An antibody Fv against a PaaI family thioesterase

The target is a PaaI family thioesterase from Coriobacteriia.

Target sequence: MREDATLEEVQKKFANDHFASDVVGVRIVEASKGHAICELDVEDRLRNEKGGIMGGAIFTLADFAIVAASAIGQEASVSVNINIEFMSATKGDKLIAEASVDKEGRHLAFYNCFVKDSLGRPIARVTATVMHVA

Starting design, with each chain numbered sequentially: VH: QVQLQQSGTELKKPGASVKISCKATGYTDKYYYMEWIKQRPGHGLEWIGEIEPSSGDTNYNENFKGKATFTANTSSNTVYMQLSSLTSEDSAVYYCARNTSRFVLDYWGQGTLVTVSA VL: DIVMTQSQKFMSTSVGDRVSVTCKASQNVWFQVAWYQEKPGQSPKTLIYSASRRASGVPDRFTGSASGTDFTLTITNVQSEDLAEYFCQQRYNVPYTFGGGTKLEIK

A model of the two together, with the target as the first chain:
């Protein structure tokens, strides 16, 4: 995507990721080169048999934020490694993820993503390695 | 542009209550959090808590539970903080500050001085 | 509660210098640290969030960095208008606690 892509342009592009956008329900609320913020409403369909939010939903939220952040200013990128640590149960009615680039190299970029619930609780910490492909 | 306009200086006696307002102008965002911060000379800054006006959800620092109460009027884009049972320790400058993303305070109010004296 | 410690209460520097304001967290707060500038007679202004991201309109001479639980605000090419008190804040978990502040004087 262009380095100066607008939020609307980013949202339109990633609406074609139907798993994240439609099945899980992740929304992009901020995006710029190396930075993005995404949200996910807490809904019962995302809960496991114990009543907690399914880890895969939290992962999808964080991954979508990293993908949005890493796509701006790049022709194409792929995730090589993503590690997630689940720290607390979700209690708020919304999950919010911020992805930020830690290091931008020519071929590899390294990202962090922090997930909070709407009560400000630390839900998950994520690190990722992204490869820029021509 | 967003501006946060706080109500003016308050002079109060011990045991009274005070209600501070923070009005947001220039908003187009539907969802945001308003945080409140106390500044006493020599004591630095203290986070009091926050309110999400759209939901009415609040979150208080334990040290301010029973002292501070947040409310919001969404039709006027105004949030309020009430301080009850005032003592001299409540004398401070109080700031409101906004975030729309949970991660950054992007705008600060000008501050409201509250003085509590007999 | 997470304690944020700014061990330097006062610092003095000259225009054109490089200065670093430090802040230590009592536990791992990952990258969830912000820096604020409070000029005399003005309300605080956000400089840095998420440890190293510059807020909108903040000059490039302000940079944030992190190493473990140690956080640093670096000001290069110090200007006379940088006379202020600087605060760190952790935003990892509520309550979002502040450091005690560092007053920067410009000679």

Every structure and every effect described here is the computed output of a structure prediction model; nobody has measured binding.

1. Suppose we make a design with heavy-chain F103L + light-chain R53M: does it lose its grip on the target? Yes, the predicted grip loosens by a large margin, and the starting design remains the working design. Before the change, heavy-chain F103 in CDR-H3 lies against target I96, A97, E98, F114 and K116, while light-chain R53 in CDR-L2 rests on target H35. Afterwards the model cannot place either new side chain with confidence, so there are no new contacts to read. Leucine is smaller than phenylalanine and has no ring; methionine gives up arginine's positive charge. The two mutations arrive together, so neither can be blamed alone.

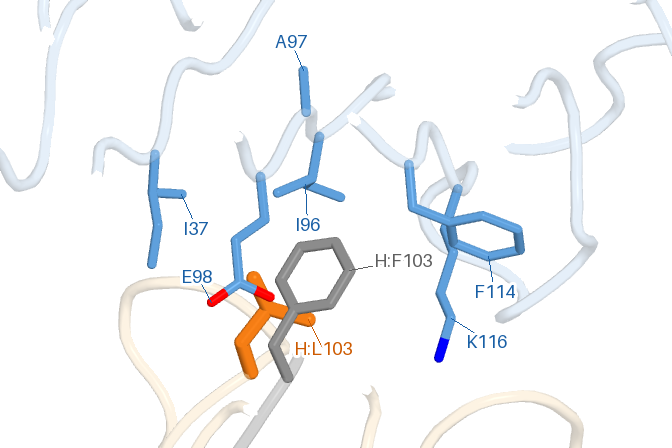
Heavy-chain F103L with target I37, I96, A97, E98, F114 and K116; the old side chain is gray, the new one orange and the target residues blue. Throughout, dashed lines are the polar contacts of just the one model drawn; some don't hold up in repeat predictions, and the text doesn't count them.

2. Does heavy-chain Y31P enhance binding to the target? Yes, it is predicted to enhance it greatly, and P31 joins the working design. Now look for the reason. Y31, in CDR-H1, only grazes target K94, and P31 makes no lasting contact with the target at all. A large, polar aromatic side chain has given way to a small, rigid one, and little was lost because little was held. That explains why the mutation might be tolerated, but not why it helps so much. The contacts leave the gain unexplained.

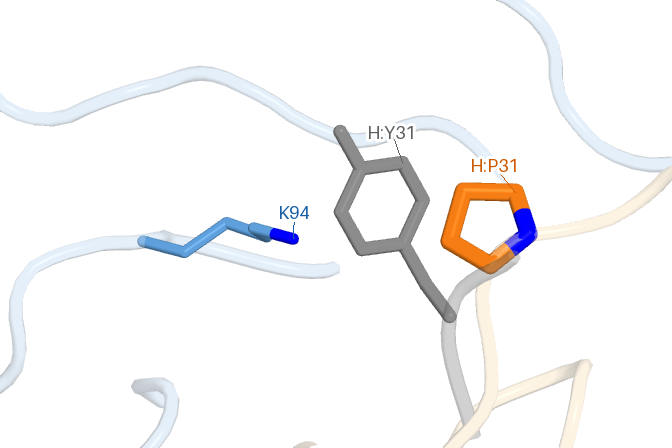
Heavy-chain Y31P with target K94.

3. Is heavy-chain Y33S + heavy-chain R102F a gain or a loss for binding? Seemingly a gain, a plain one by prediction, and both mutations are carried forward. Y33 in CDR-H1 lightly brushes target K94, I96 and S118; S33 keeps only a faint touch on S118. In CDR-H3, R102 lies against I96 and S118, and its side chain hydrogen-bonds to the backbone of S118. F102 gives up that bond but covers K94 as well as I96 and S118. Elsewhere, heavy-chain P31 now reaches K94, and heavy-chain E50 meets L119 and the backbone of G120, while light-chain W30 leaves C113 and F114. One likely reason is charge: arginine is positive, as is K94, and phenylalanine is neutral. Still, the pair was tested together, so the credit stays shared.

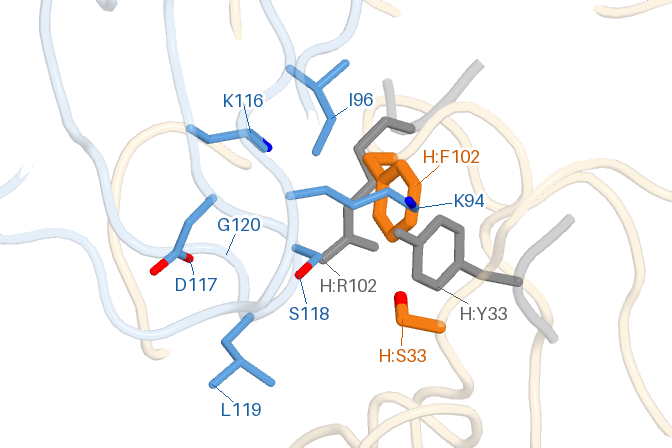
Heavy-chain R102F and Y33S with target K94, I96, K116, D117, S118, L119 and G120.

4. Would light-chain W30N + light-chain R91Q disrupt binding? Yes, binding is predicted to weaken plainly, and the working design stays as it was. W30 in CDR-L1 spreads over target N112, R125, V126 and T127; N30 touches only F114. In CDR-L3, R91 and Q91 both hydrogen-bond to K116 through their own backbone, though glutamine removes a positive charge that sat near that lysine. The whole pose also shifts: heavy-chain Y32 picks up E39, K94 and I96, while heavy-chain P31 loses K94, E50 loses G120 and D57 loses L119. The small, polar asparagine probably cannot replace tryptophan's broad surface, but with two mutations and a moved pose, that remains a suspicion.

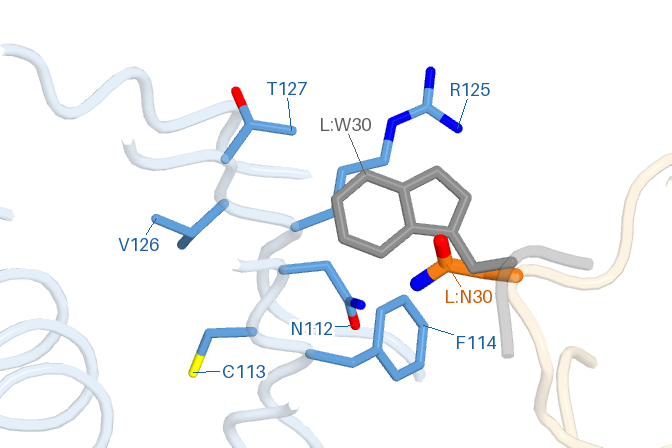
Light-chain W30N with target N112, C113, F114, R125, V126 and T127.

5. Does heavy-chain F103M + light-chain N93T raise, lower or preserve binding? It lowers it, by a large predicted margin, so neither mutation is kept. In the working design F103 now reaches target I37 too, alongside I96, A97, E98, F114 and K116. M103 holds I37, I96, E98 and K116 but lets go of A97 and F114. In CDR-L3, T93 rests on P122 just as N93 did. Heavy-chain E52 gains a salt bridge with K94 but gives up its contacts with D93, and E50 loses its hydrogen bond to G120. Methionine is greasy but flexible and has no ring. Whether that matters here is unclear: the contacts don't account for so large a drop, and the two mutations are not separated.

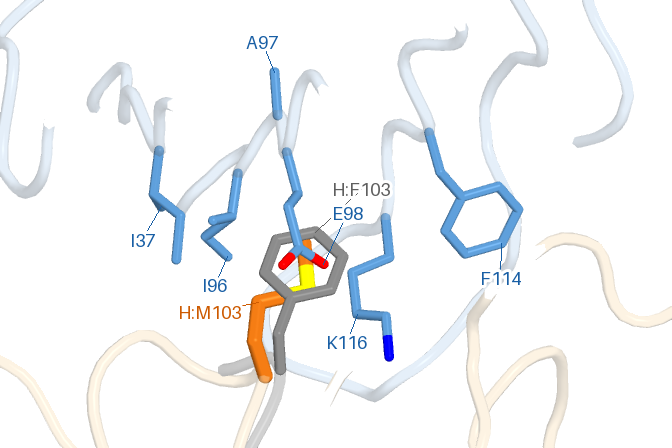
Heavy-chain F103M with target I37, I96, A97, E98, F114 and K116.

6. If heavy-chain F102L were made, would the design lose grip? Yes, the predicted grip loosens, plainly though not drastically, and F102 stays. F102 lies across target K94, I96 and S118. L102 keeps I96 and S118, adds K116 and D117, and even gains a hydrogen bond from its backbone to K116, but it no longer covers K94. Heavy-chain P31 leaves K94 as well, although heavy-chain Y32 arrives there and also meets E39 and I96. Heavy-chain F103 drops I37, and light-chain F31 drops S100. So contacts are traded, not simply lost. A fair inference is that the aromatic ring suits the lysine better than leucine's smaller, ringless side chain does.

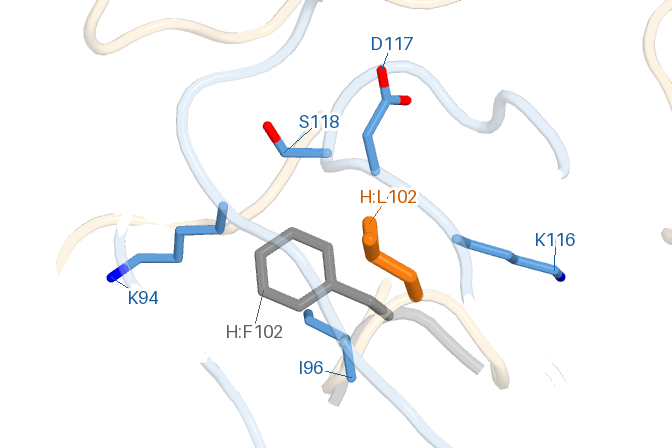
Heavy-chain F102L with target K94, I96, K116, D117 and S118.

7. Does heavy-chain S101F enhance binding? No, it is predicted to reduce it, again plainly, and S101 is retained. This CDR-H3 serine barely meets target E30, I37 and I96. F101 makes firmer contact with V29, E30 and I37, so why isn't the design better? Look at the heavy chain's CDR-H2: E50 loses L119 and G120, and E52 loses its hydrogen bond to the backbone of D93. Light-chain W30 gains F114 and Y92 gains R125 contact, without rescuing the prediction. Perhaps the bulky ring is simply too large for a spot where a small serine fits.

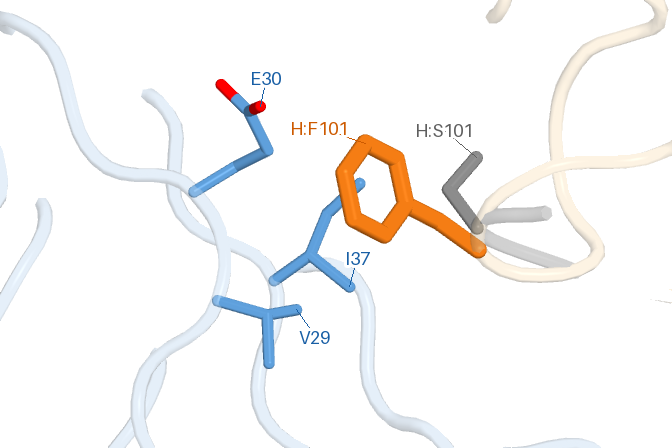
Heavy-chain S101F with target V29, E30 and I37.

8. Heavy-chain F103W: a gain or a loss? Seemingly a loss, and a large one by prediction, so the working design is unchanged. W103 keeps target I96, E98 and K116 and adds a hydrogen bond to E98, yet it gives up I37, A97 and F114. Around it, heavy-chain F102 swaps S118 for I37, E50 loses G120, and light-chain W30 exchanges V126 for F114. Light-chain Q32 gains a hydrogen bond to K116. Tryptophan is bigger than phenylalanine, and the likely lesson is that this part of the site has no room for the extra size, even when a new polar contact comes with it.

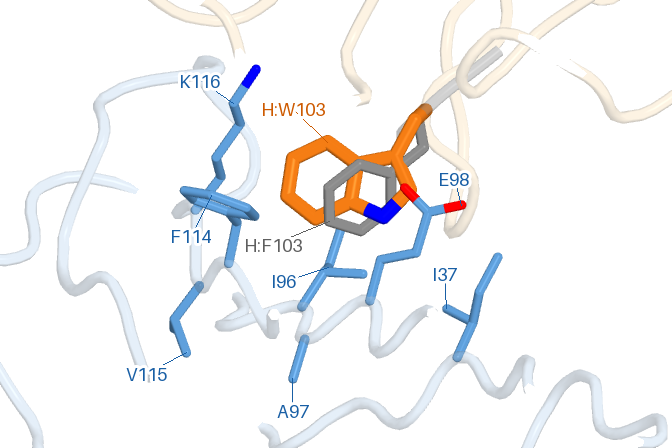
Heavy-chain F103W with target I37, I96, A97, E98, F114, V115 and K116.

9. Would light-chain Y92L disrupt binding? Yes, severely, according to the prediction, and Y92 is kept. In CDR-L3, Y92 does two jobs: it lies against target M87 and F114, and it hydrogen-bonds to R125. For L92 the model offers no placement it trusts. Leucine is greasy enough to meet M87 or F114, but its side chain cannot form a hydrogen bond and has no aromatic ring. Losing both features is the probable cause.

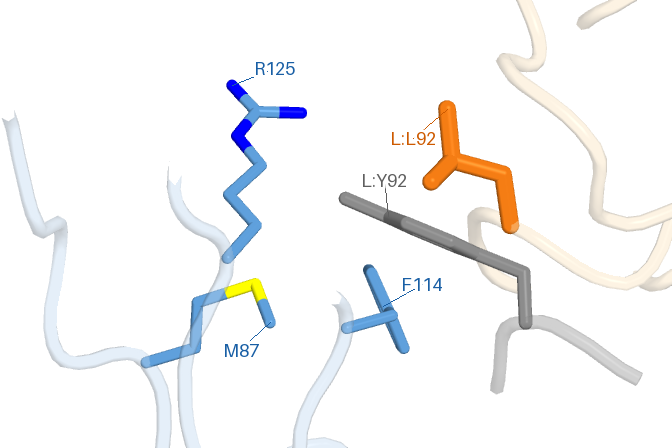
Light-chain Y92L with target M87, F114 and R125.

10. Then what of light-chain Y92W, which keeps a ring: does it raise, lower or preserve binding? It lowers it, again by a large predicted margin, and the mutation is dropped. W92 stays on target F114, and its backbone gains a hydrogen bond to K116, but contact with M87 and the hydrogen bond to R125 disappear. Light-chain W30 moves onto F114 and off N112, while heavy-chain F103 loses F114 and E50 loses G120. Being aromatic seems not to be enough here; tyrosine's size and its polar hydroxyl probably matter too.

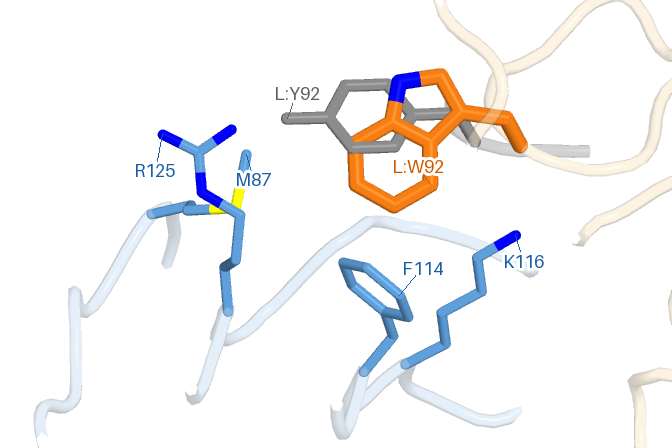
Light-chain Y92W with target M87, F114, K116 and R125.

11. Would a light-chain R91F design lose its grip? Yes, somewhat: the predicted grip is plainly weaker, and R91 stays. You might have expected relief, since R91 places a positive charge close to target K116. That clash of like charges is gone, and F91 keeps the backbone hydrogen bond to K116. Light-chain W30 even gains C113 and F114. Against this, heavy-chain E50 loses L119 and G120, and E52 loses its bond to the backbone of D93. The new ring itself finds no listed partner on the target, so a large greasy group may have little to offer here.

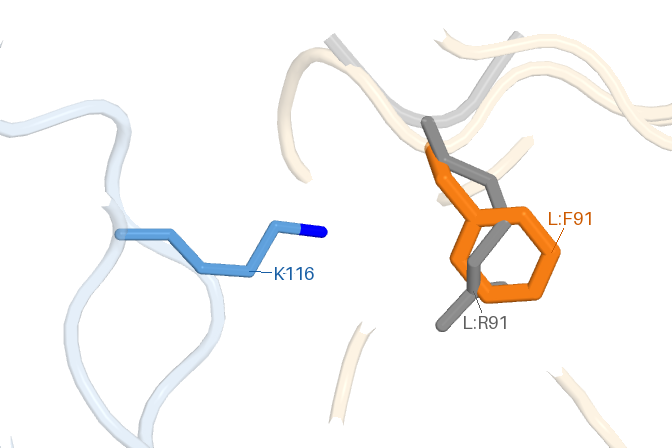
Light-chain R91F with target K116.

12. Does light-chain Y92I enhance binding? No, it is predicted to reduce it greatly, and the working design stands. The tyrosine's contacts with target M87 and F114 and its hydrogen bond to R125 have no dependable replacement, because the model does not settle on a position for I92. Isoleucine is greasy and compact, with neither a ring nor a polar group, so the likely explanation is that it can supply only part of what tyrosine does.

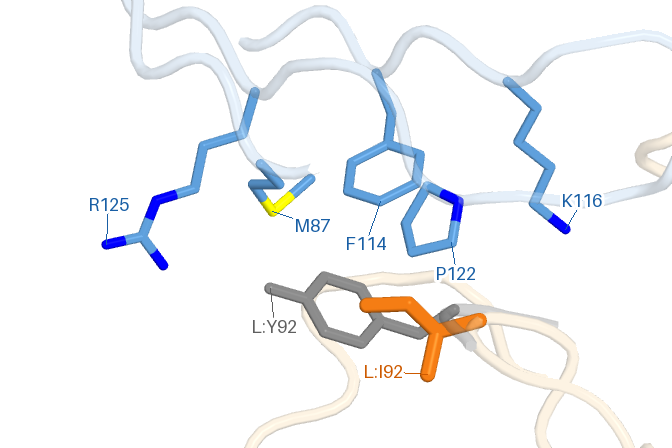
Light-chain Y92I with target M87, F114, K116, P122 and R125.

13. Is light-chain Y96W a gain or a loss? Seemingly a loss, of plain size by prediction, so Y96 remains. Y96, in CDR-L3, hydrogen-bonds to target K116 and to the backbone of G120, and also rests on G120. W96 keeps only that last contact. There are compensations: heavy-chain D57 forms a salt bridge with R121, light-chain W30 reaches F114, and light-chain Q32 bonds to K116. But heavy-chain E50 loses G120, N59 loses the backbone of L119, and F103 loses A97. Tryptophan is larger and lacks tyrosine's hydroxyl, which probably explains the missing hydrogen bonds.

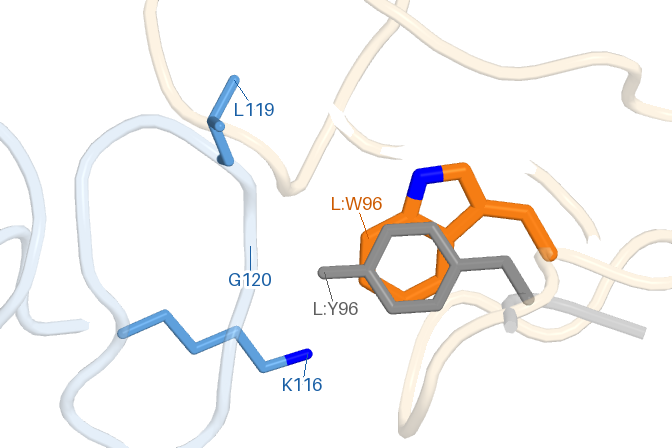
Light-chain Y96W with target K116, L119 and G120.

14. Would heavy-chain F103I disrupt binding? No, it is predicted to enhance it, plainly, and I103 enters the working design. I103 keeps target I37, I96, E98 and K116 but releases A97 and F114. Heavy-chain E50 loses G120, and E52 loses its contacts with D93; the one listed gain is a hydrogen bond from light-chain Q32 to K116. Counting contacts would not have predicted this result. Isoleucine is a compact, greasy side chain and suits neighbors like I37 and I96, but that is at most a partial reason.

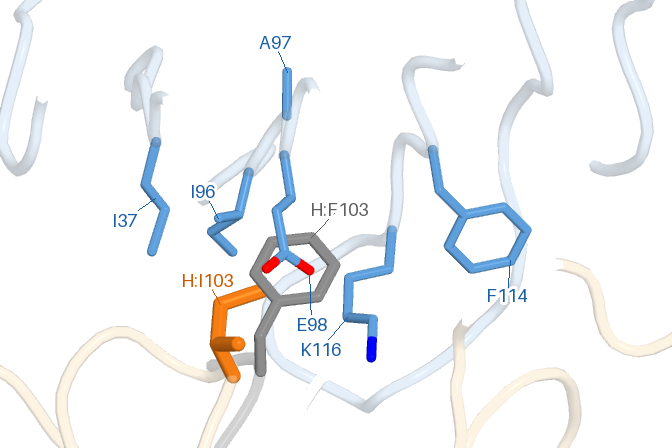
Heavy-chain F103I with target I37, I96, A97, E98, F114 and K116.

15. Does light-chain F31N raise, lower or preserve binding? It lowers it, with a large predicted loss, and F31 is kept. F31 in CDR-L1 touches target E98, S100, N112 and F114. N31 has no stable contact with the target, and neighboring light-chain Q32 loses its hydrogen bond to K116. Asparagine is small and polar, so it probably cannot cover the surface that the phenylalanine ring covers.

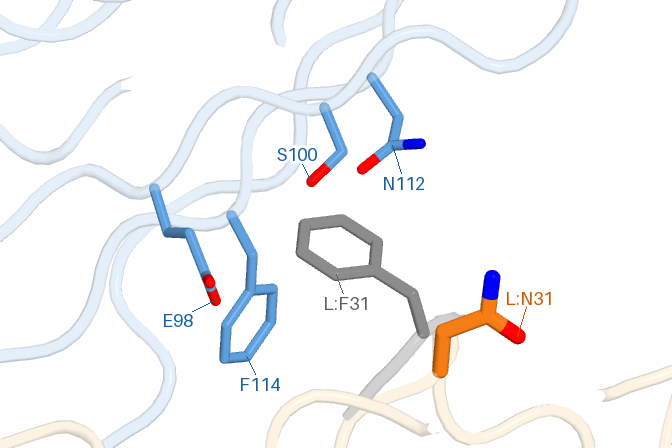
Light-chain F31N with target E98, S100, N112 and F114.

16. Suppose light-chain Y92Q were made: would the grip be lost? Yes, much of it, by prediction, and Y92 stays once more. Q92 merely skims target K116 and P122, leaving M87, F114 and R125 behind. Light-chain W30 shifts too, gaining F114 but losing N112, V126 and T127. Glutamine is polar and could hydrogen-bond in principle, but it has no ring, which suggests that polarity alone cannot do this tyrosine's work.

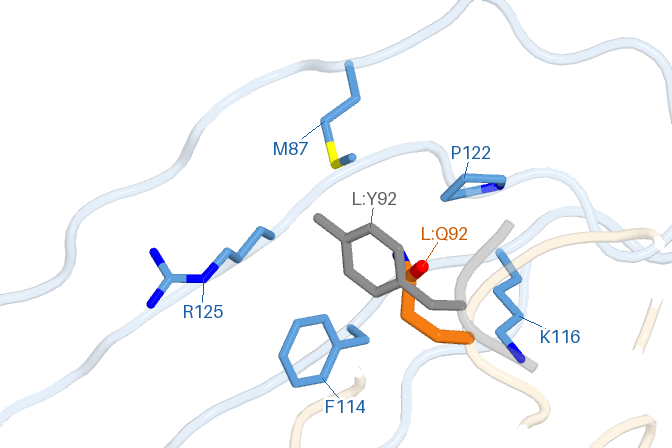
Light-chain Y92Q with target M87, F114, K116, P122 and R125.

17. Finally, does heavy-chain F102K enhance binding? No, it is predicted to reduce it greatly, and F102 stays. K102 still lies on target I96 and S118, and its side chain gains a hydrogen bond to the backbone of S118, but contact with K94 is gone. Heavy-chain P31 also leaves K94, light-chain Y92 leaves M87, and light-chain V94 leaves G120. Like charge is the probable culprit: a positive lysine has replaced a neutral ring beside a positive lysine.

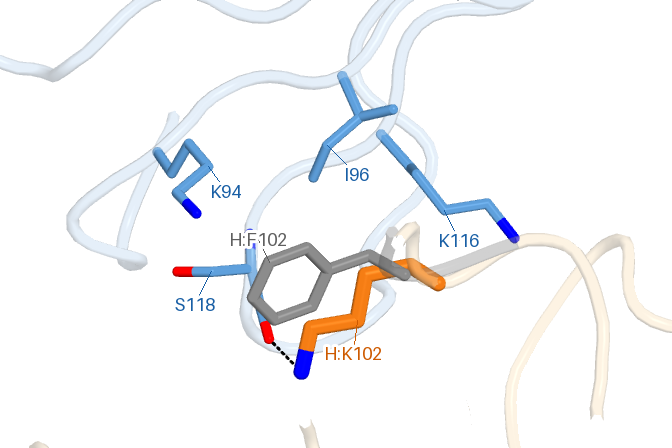
Heavy-chain F102K with target K94, I96, K116 and S118.

The best design overall therefore carries heavy-chain Y31P + Y33S + R102F + F103I, and it is predicted to bind far better than the starting design.

Final design: VH: QVQLQQSGTELKKPGASVKISCKATGYTDKPYSMEWIKQRPGHGLEWIGEIEPSSGDTNYNENFKGKATFTANTSSNTVYMQLSSLTSEDSAVYYCARNTSFIVLDYWGQGTLVTVSA VL: DIVMTQSQKFMSTSVGDRVSVTCKASQNVWFQVAWYQEKPGQSPKTLIYSASRRASGVPDRFTGSASGTDFTLTITNVQSEDLAEYFCQQRYNVPYTFGGGTKLEIK

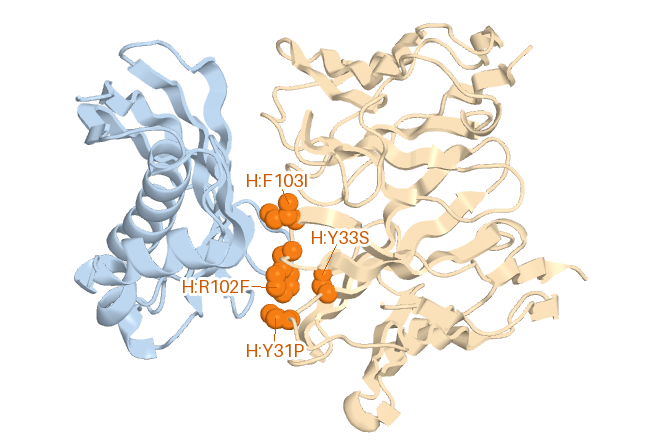
The whole final complex, with the target in pale blue, the binder in pale orange and the side chains that differ from the start as orange spheres.

So what does this target want from a binder? The predictions speak most firmly for tyrosine at light-chain 92, where a ring and a hydrogen bond serve M87, F114 and R125 together; leucine, tryptophan, isoleucine and glutamine all fail badly there. They also favor phenylalanine at light-chain 31 and tyrosine at light-chain 96, each tested against a single alternative.

On the heavy chain, position 102 favors a neutral aromatic beside K94: leucine is worse and lysine much worse, though arginine's replacement was only tested alongside Y33S. Position 103 favors isoleucine over phenylalanine, and tryptophan looks too large. Leucine and methionine did poorly there only in company with other mutations, so they are not settled. Position 101 favors a small serine over a bulky phenylalanine, and proline at 31 helps for reasons the contacts do not show.

Avoid adding positive charge next to K94, but don't assume that removing charge always helps: R91 on the light chain sits near K116, and replacing it with phenylalanine is predicted to hurt. Light-chain W30 covers a wide patch and is probably worth keeping, although it was never tested alone.